Researcher: This site on an anti-sigma factor antagonist from Planctomycetota mixes oily helical patches with charged side chains, so an antibody must cover the former while finding partners for the latter.

The target sequence is: MTDAASVTVEQVGDASLVRLSAKRFDAESFDVLTRKLYHMIDREGCRKVVLNLQDVHYLFSESVGLLVGLEKRIKRSGCQLRLCGLRPTVRQTLEISQLHDLFEIHEDEAAALKGF

The starting antibody Fv is: VH: DVQLQESGPSLVKPSQTLSLTCSVTGDSITSNAWSWIRKFPGNRLEYMGYVLTETLALYNPSLKSRISITRDTSKNQYYLDLNSVTTEDTATYYCANFDLDYWGQGTLVTVSA VL: DIVLTQSPATLSVTPGNSVSLSCRASQSIYRVLHWYQQKSHESPRLLIKYASTLESGIPSRFSGSGSGTDFTLSINSVETEDFGMYFCQQELGVLTTFGGGTKLEIK

A model of the two together, with the target as the first chain:
């Protein structure tokens, strides 16, 4: 049985609400997300993206690099990215690394969609 | 207006460490992630990795045991260290930004006894 | 790993003629493919991003097409300054990879 990382997408206005089902943000999560996002971009053009990471319990050092890489790639495509649902451990990891300011972070999906 | 310039030795002996410097002007080293790429004889390009902070870098798995990419914000520079080189590491080494739209001019490093 | 295969390895052309260079990916990369030119004694130069978007300052005789696994760089009416190496790059995977290159040379 596969318990691989998965992604669901819900369209809310002209924003895409993307939910990652994975406990860790690793190379598999990165691959699943980028494929889903670029599939959407390919069919519909650049989007306003809200990425909900509420299922992610930990960011290891390599995971932080992957998340930054994702941010840079999405921005390069001309898309907008907001993060939400960060557990305290995940938020703390970004803050300790002084990388939280690279991201637009909101408490939850509703907050992230506001004004988007 | 971002400019990158590689510097370092052009000849390194086998088993030694290849060490290169990239000087960045026109942008702060802290505002981006910064890459090393190499081109082998025969024109094959290999992405080596990037550095993001003093403690965060991501490396090509084929090099992970031998590579270190670091930065120095006070000098606005970042560095490549490649350990235990062999003649197969002979290549032109480039620094570049994360998106690879700004490149240095490249520096040829020959690994030879 | 996403492998990019460029063909042909070498392409000889008389200036004024048109050419097409191929890049094939081992798996779908959507349109996340970029093309670079490298002339003798120069660093790589970004020509086309996202398969078909021409980079600012690049002559309009260059164009790109394709999606998924098959991509083409076209040069309409090759000029003498166009000779050199051409590389494709994918930016979908965790680490970017390049094709083996096509050398464009004078016939």
């Amino acid at each position: 049985m596969t318990d691989a990382a998965s992604v669901t997408v819900e369209q809310v206005g002209d924003a895409s609400l993307v939910r990652l089902s994975a406990k860790r943000f690793d190379a598999e999560s990165f691959d699943v997300l980028t494929r889903k996002l670029y599939h959407m971009i390919d069919r519909e053009g650049c989007r306003k993206v809200v990425l909900n990471l509420q299922d992610v319990h930990y960011l290891f050092s390599e995971s932080v690099g992957l998340l930054v890489g994702l941010e840079k790639r999405i921005k390069r495509s001309g898309c907008q990215l907001r993060l939400c649902g960060l557990r305290p451990t995940v938020r703390q990891t970004l803050e300790i690394s002084q990388l939280h300011d690279l991201f637009e972070i909101h408490e939850d999906e509703a907050a992230a969609l506001k004004g988007f | 207006d971002v400019q990158l310039q590689e510097s370092g030795p052009s000849l390194v002996k086998p088993s030694q460490t290849l060490s290169l410097t990239c000087s960045v002007t026109g942008d702060s080293i802290t505002s981006n992630a910064w890459s090393w790429i190499r081109k082998f004889p025969g024109n094959r390009l290999e992405y080596m990795g990037y550095v993001l902070t003093e403690t965060l870098a991501l490396y090509n798995p084929s090099l992970k045991s031998r590579i270190s990419i670091t930065r120095d914000t006070s000098k606005n520079q970042y560095y490549l260290d490649l350990n235990s080189v062999t003649t197969e590491d002979t290549a032109t080494y480039y620094c570049a930004n994360f998106d690879l739209d700004y490149w240095g001019q490249g520096t040829l490093v020959t690994v030879s006894a | 790993d996403i492998v990019l295969t460029q063909s042909p390895a070498t392409l000889s052309v008389t200036p004024g003629n048109s050419v097409s260079l191929s890049c094939r990916a081992s798996q779908s990369i959507y349109r996340v493919l970029h093309w670079y030119q490298q002339k003798s004694h120069e660093s790589p130069r970004l020509l086309i991003k996202y398969a078909s978007t021409l980079e600012s300052g690049i002559p309009s005789r260059f164009s790109g097409s394709g999606s998924g696994t098959d991509f083409t760089l076209s040069i309409n009416s090759v000029e003498t300054e166009d000779f050199g190496m051409y590389f494709c790059q994918q930016e979908l995977g965790v680490l970017t990879t390049f094709g083996g290159g096509t050398k464009l040379e004078i016939k």

How does it sit on the target?

Modeller: Every structure and outcome here is computed, not measured. Numbering is sequential along each chain, rather than by an antibody scheme. VH covers target Val64, Val68, Lys72 and Leu99, while VL meets target Arg35, Tyr38 and Arg73. Both reach target Arg76.

Researcher: What happens with VL leucine 92 to histidine and valine 94 to leucine?

Modeller: The pair is predicted to impair binding severely. Originally, these CDR-L3 residues hydrogen-bond through their backbones to target Arg73. VL Leu92 also rests against target Thr34, Arg35 and Tyr38, and VL Val94 against target Ala27, Phe30 and Leu66. The variant has no reliable placement, and neither mutation can be blamed alone.

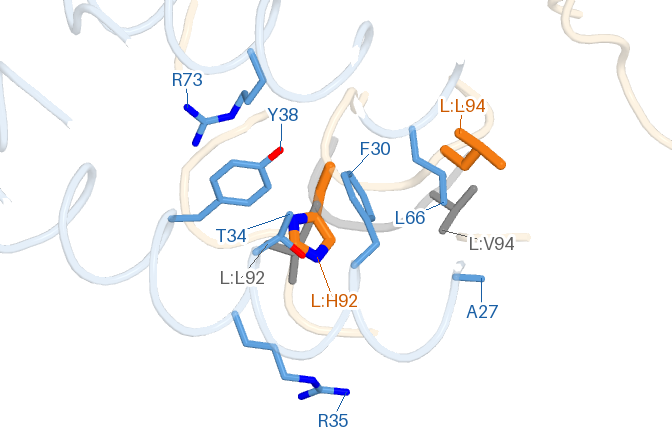
VL leucine 92 to histidine and valine 94 to leucine, old side chains gray and new orange, with target residues including Phe30, Tyr38 and Arg73 in blue. These views use one predicted model apiece and draw its polar contacts as dashes; the text goes by what most predictions agree on, which may be fewer bonds.

Researcher: And VH leucine 58 to isoleucine with VL leucine 95 to glycine?

Modeller: Predicted binding is greatly impaired. In CDR-H2, VH residue 58 trades target Leu66 for Glu62 and Gly65. VL residue 95 has no lasting contact either way, but VL His34 loses target Arg76. Glycine may loosen CDR-L3, though its effect is not isolated.

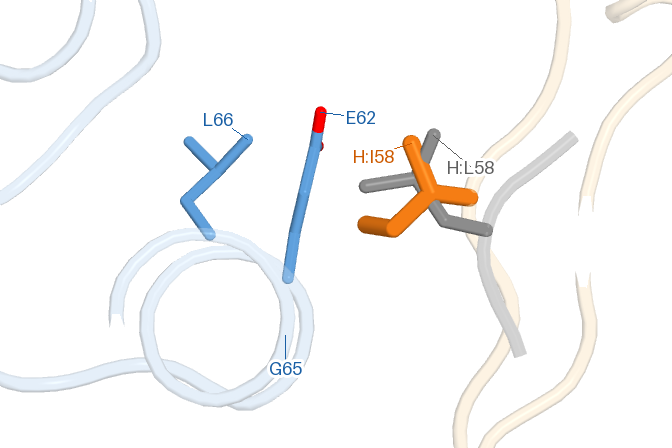
VH leucine 58 to isoleucine, near target Glu62, Gly65 and Leu66.

Researcher: What about VL leucine 92 to tyrosine?

Modeller: This is predicted to impair binding sharply. No dependable arrangement emerges, so the new contacts are unknown. The ring may fit poorly where leucine lies against target Thr34, Arg35 and Tyr38.

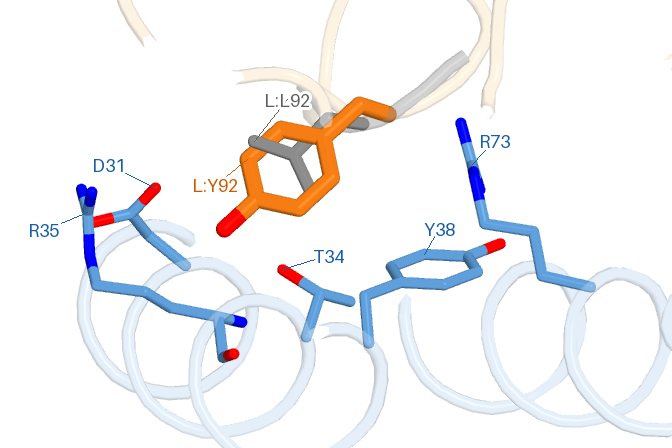
VL leucine 92 to tyrosine, beside target Thr34, Arg35 and Tyr38.

Researcher: VH phenylalanine 98 to tyrosine, together with VL tyrosine 30 to alanine?

Modeller: Together they are predicted to impair binding greatly. VH Phe98, in CDR-H3, lies against target Lys72, while VL Tyr30, in CDR-L1, spans target Arg35, Tyr38 and His39. The variant's placement is uncertain; either the added hydroxyl or the removed ring could be responsible.

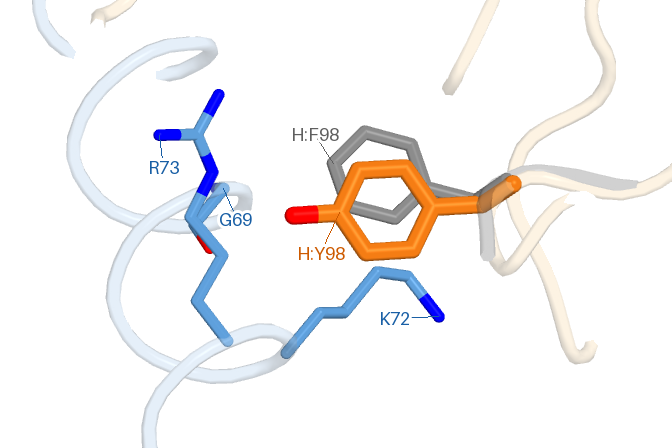
VH phenylalanine 98 to tyrosine, overlaid on the earlier pose near target Gly69, Lys72 and Arg73.

Researcher: How do VL tyrosine 30 to serine and glutamate 91 to aspartate fare?

Modeller: A large impairment of binding is predicted. Serine lacks the ring that covers target Tyr38, and aspartate shortens the CDR-L3 side chain that forms a salt bridge with target Arg76. There is no trustworthy structure to show which matters.

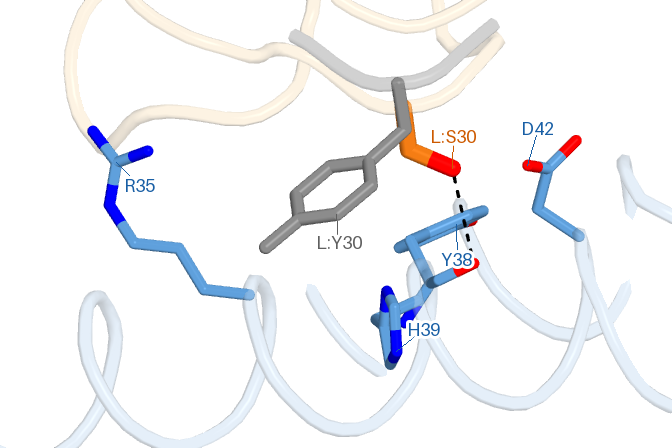
VL tyrosine 30 to serine, with target Arg35, Tyr38 and His39.

Researcher: What does VL leucine 92 to alanine do?

Modeller: It is predicted to impair binding heavily, leaving no credible pose. Alanine probably cannot fill leucine's place against target Arg35 and Tyr38. Since tyrosine also fares badly, the position seems to need leucine's particular size and shape.

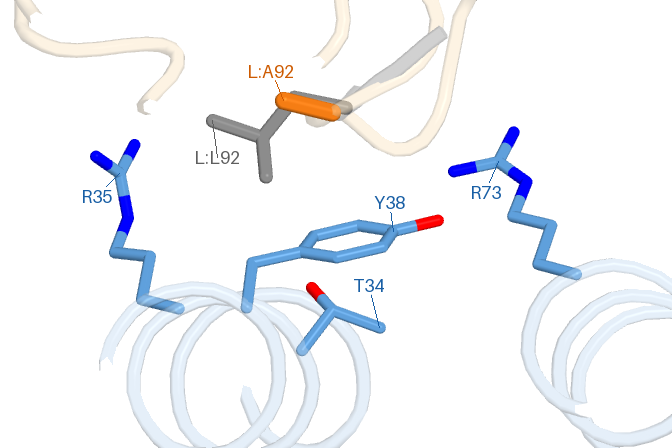
VL leucine 92 to alanine, near target Thr34, Arg35 and Tyr38.

Researcher: And VH phenylalanine 98 to tyrosine with VL tyrosine 30 to serine?

Modeller: Modelled binding is severely impaired, and the contacts are unresolved. Losing the ring against target Arg35, Tyr38 and His39 is a plausible cause, shared with the earlier VL Tyr30 replacements, but each carries another mutation.

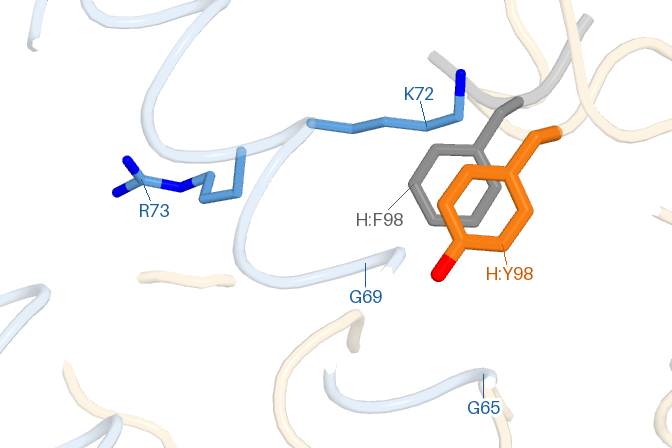
VH phenylalanine 98 to tyrosine, beside target Gly65, Gly69, Lys72 and Arg73.

Researcher: What about VH threonine 55 to valine with VL glutamate 91 to aspartate?

Modeller: This variant is predicted to improve binding and becomes the best design so far. VL Asp91 keeps the backbone hydrogen bond to target Arg73, and the salt bridge moves there from target Arg76. VL Leu92 and Val94 lose their backbone bonds to target Arg73, and VH residue 55, in CDR-H2, loses a faint touch on target Ser61. The shorter acid may pair better with its new arginine, although either mutation could contribute.

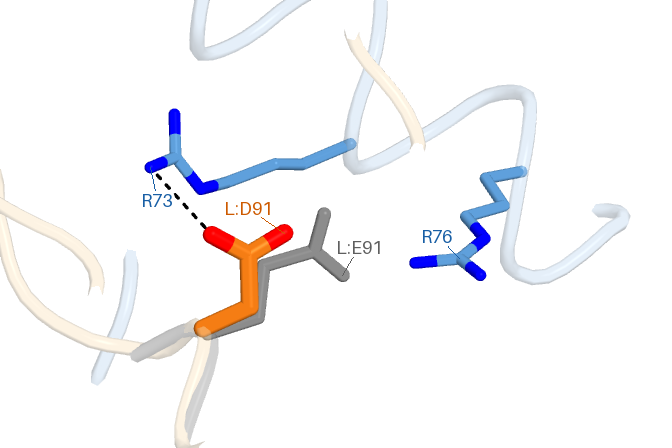
VL glutamate 91 to aspartate, with target Arg73 and Arg76.

Researcher: From that design, VL aspartate 91 to valine?

Modeller: That is predicted to impair binding drastically. Valine cannot form the salt bridge with target Arg73, and the antibody finds no convincing position. This suggests that negative charge matters here.

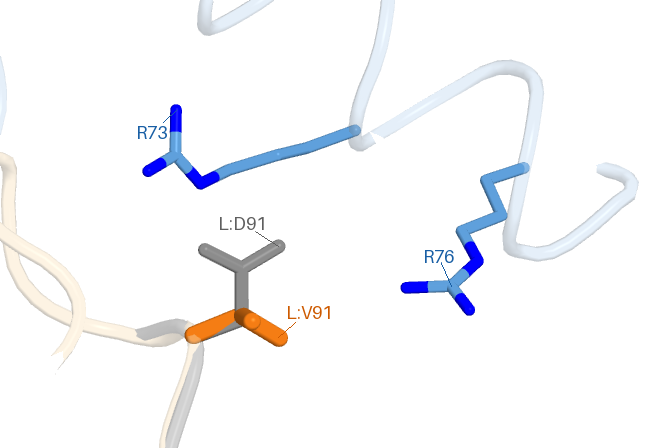
VL aspartate 91 to valine, overlaid on the earlier pose beside target Arg73 and Arg76.

Researcher: How about VH tyrosine 50 to lysine?

Modeller: Binding is expected to be greatly impaired. This CDR-H2 tyrosine hydrogen-bonds to the backbone of target Gly65. Lysine's contacts cannot be assigned, but a flexible, positive chain may be a poor substitute for a hydroxyl held on a rigid ring.

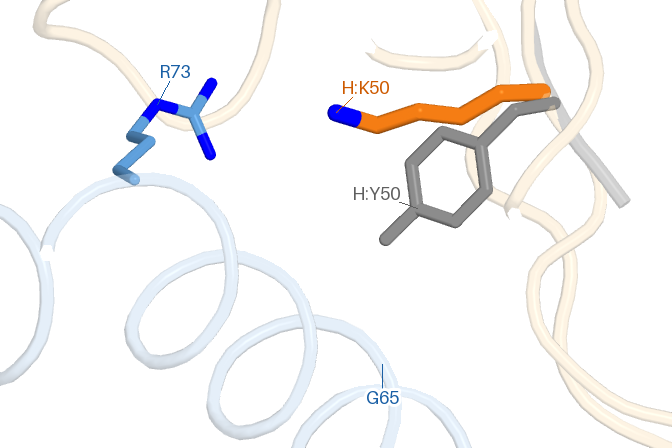
VH tyrosine 50 to lysine, overlaid on the earlier pose near target Gly65 and Arg73.

Researcher: VL tyrosine 30 to lysine, plus glycine 93 to histidine?

Modeller: The combination is predicted to impair binding strongly, with no settled placement. Lysine would put positive charge where the ring meets target Arg35. Histidine might crowd the CDR-L3 backbone where VL Gly93 bonds to target Arg73. Either could explain it.

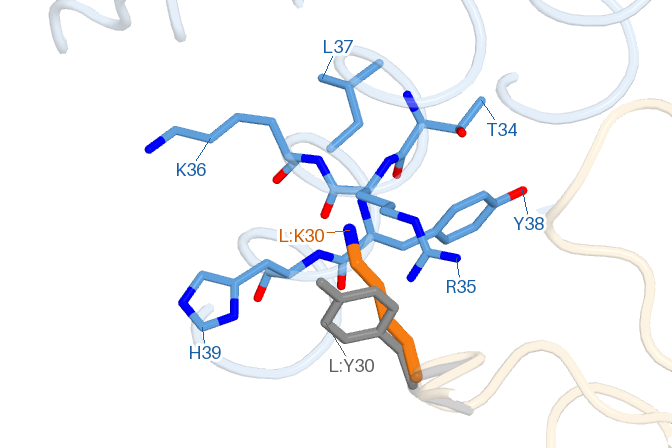
VL tyrosine 30 to lysine, overlaid on the earlier pose with target Arg35, Tyr38 and His39.

Researcher: What does VH alanine 33 to phenylalanine do?

Modeller: It is predicted to improve binding, and is carried forward. In CDR-H1, alanine only grazes target Lys72, whereas phenylalanine nestles against target Val68, Lys72, Leu99 and Leu102. The ring probably fills unused hydrophobic space. Elsewhere, VH Lys64 gains a salt bridge to target Glu62, while VH Asp99 loses its bridge to target Arg76.

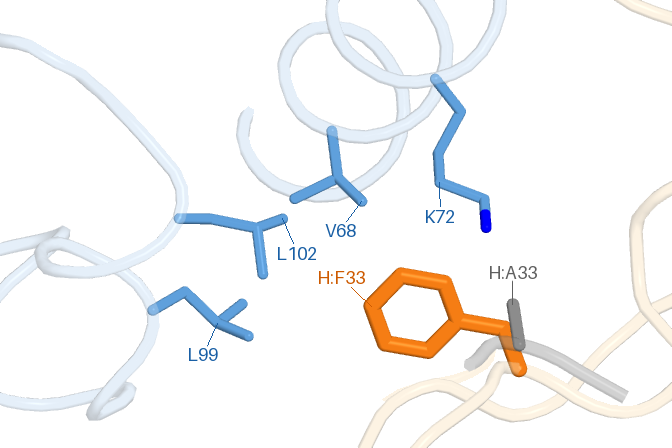
VH alanine 33 to phenylalanine, with target Val68, Lys72, Leu99 and Leu102.

Researcher: And VL arginine 31 to histidine with valine 94 to leucine?

Modeller: These mutations are predicted to impair binding and are not kept. In CDR-L1, VL His31 retains contact with target Asp42, adds a hydrogen bond to it and reaches target Ile41. VL Leu94 keeps target Phe30 and Leu66 but loses Ala27. Leucine may fit less well, though the contacts do not clearly explain the result.

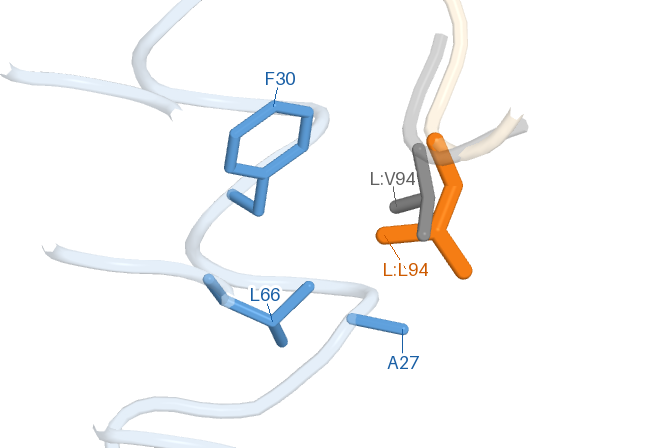
VL valine 94 to leucine, near target Ala27, Phe30 and Leu66.

Researcher: What about VL tyrosine 50 to leucine and leucine 95 to tryptophan?

Modeller: Predicted binding improves, making this the best design so far. In CDR-L2, leucine only brushes target Arg76 and Ser77, where tyrosine sits snugly. VL residue 95 still makes no consistent target contact. VH Phe98 gains target Gly69 and VL Tyr30 gains target Asp42, while the VH Lys64 salt bridge disappears. The mutated residues' contacts do not explain the gain, which may be indirect.

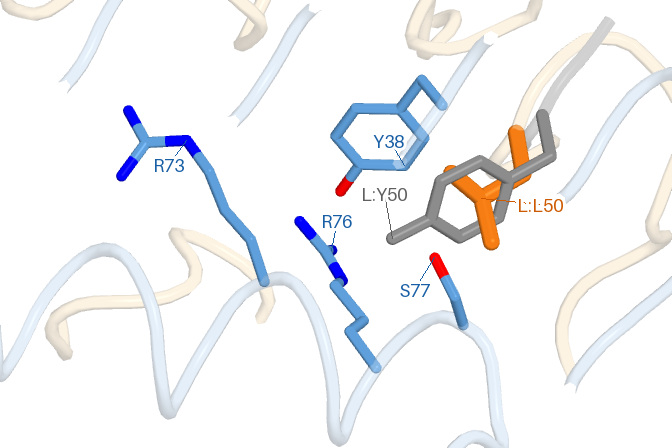
VL tyrosine 50 to leucine, beside target Arg76 and Ser77.

Researcher: How do VH leucine 52 to serine and leucine 58 to tyrosine fare?

Modeller: They are predicted to impair binding severely, and the antibody sits differently. VH residue 52 loses target Val68, while VH residue 58 leaves target Glu62 and Gly65 and merely skims Arg76 and Ser77. These CDR-H2 leucines may help set the orientation.

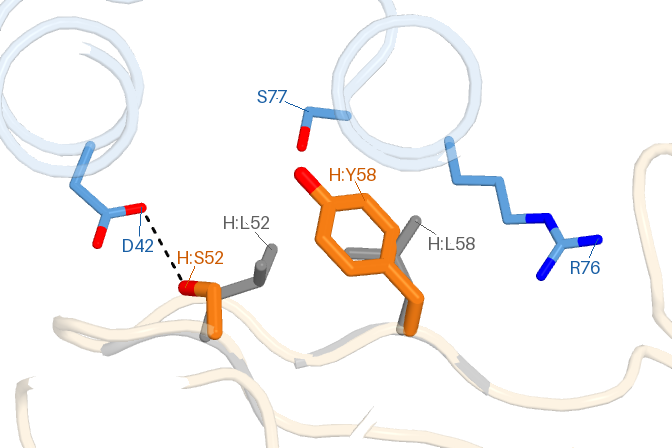
VH leucine 52 to serine and leucine 58 to tyrosine, with the earlier binder overlaid on the new pose near target Asp42, Arg76 and Ser77.

Researcher: Which design is best overall?

Modeller: The one combining VH Phe33 and Val55 with VL Leu50, Asp91 and Trp95. It is predicted to improve binding greatly over the start, with a confidently modelled interface.

Its sequence is: VH: DVQLQESGPSLVKPSQTLSLTCSVTGDSITSNFWSWIRKFPGNRLEYMGYVLTEVLALYNPSLKSRISITRDTSKNQYYLDLNSVTTEDTATYYCANFDLDYWGQGTLVTVSA VL: DIVLTQSPATLSVTPGNSVSLSCRASQSIYRVLHWYQQKSHESPRLLIKLASTLESGIPSRFSGSGSGTDFTLSINSVETEDFGMYFCQQDLGVWTTFGGGTKLEIK

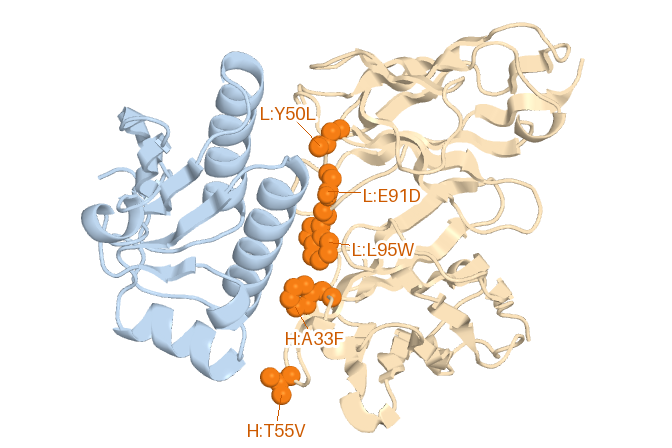
The whole final complex, target pale blue and binder pale orange, with side chains that differ from the start as orange spheres.

Researcher: So what does this target want from a binder?

Modeller: The predictions favor a large hydrophobic ring at VH 33 against target Val68, Leu99 and Leu102, and tyrosine at VH 50 bonding to the backbone of target Gly65. They also favor an acid at VL 91 beside target Arg73, and leucine at VL 92 against target Arg35 and Tyr38. Paired mutations suggest, less firmly, keeping the rings of VL Tyr30 and VH Phe98, the compact VL Gly93 and Val94, and the aliphatic VH Leu52 and Leu58.

The predictions argue against removing the charge at VL 91, making VL 92 much smaller or larger, and placing lysine at VH 50.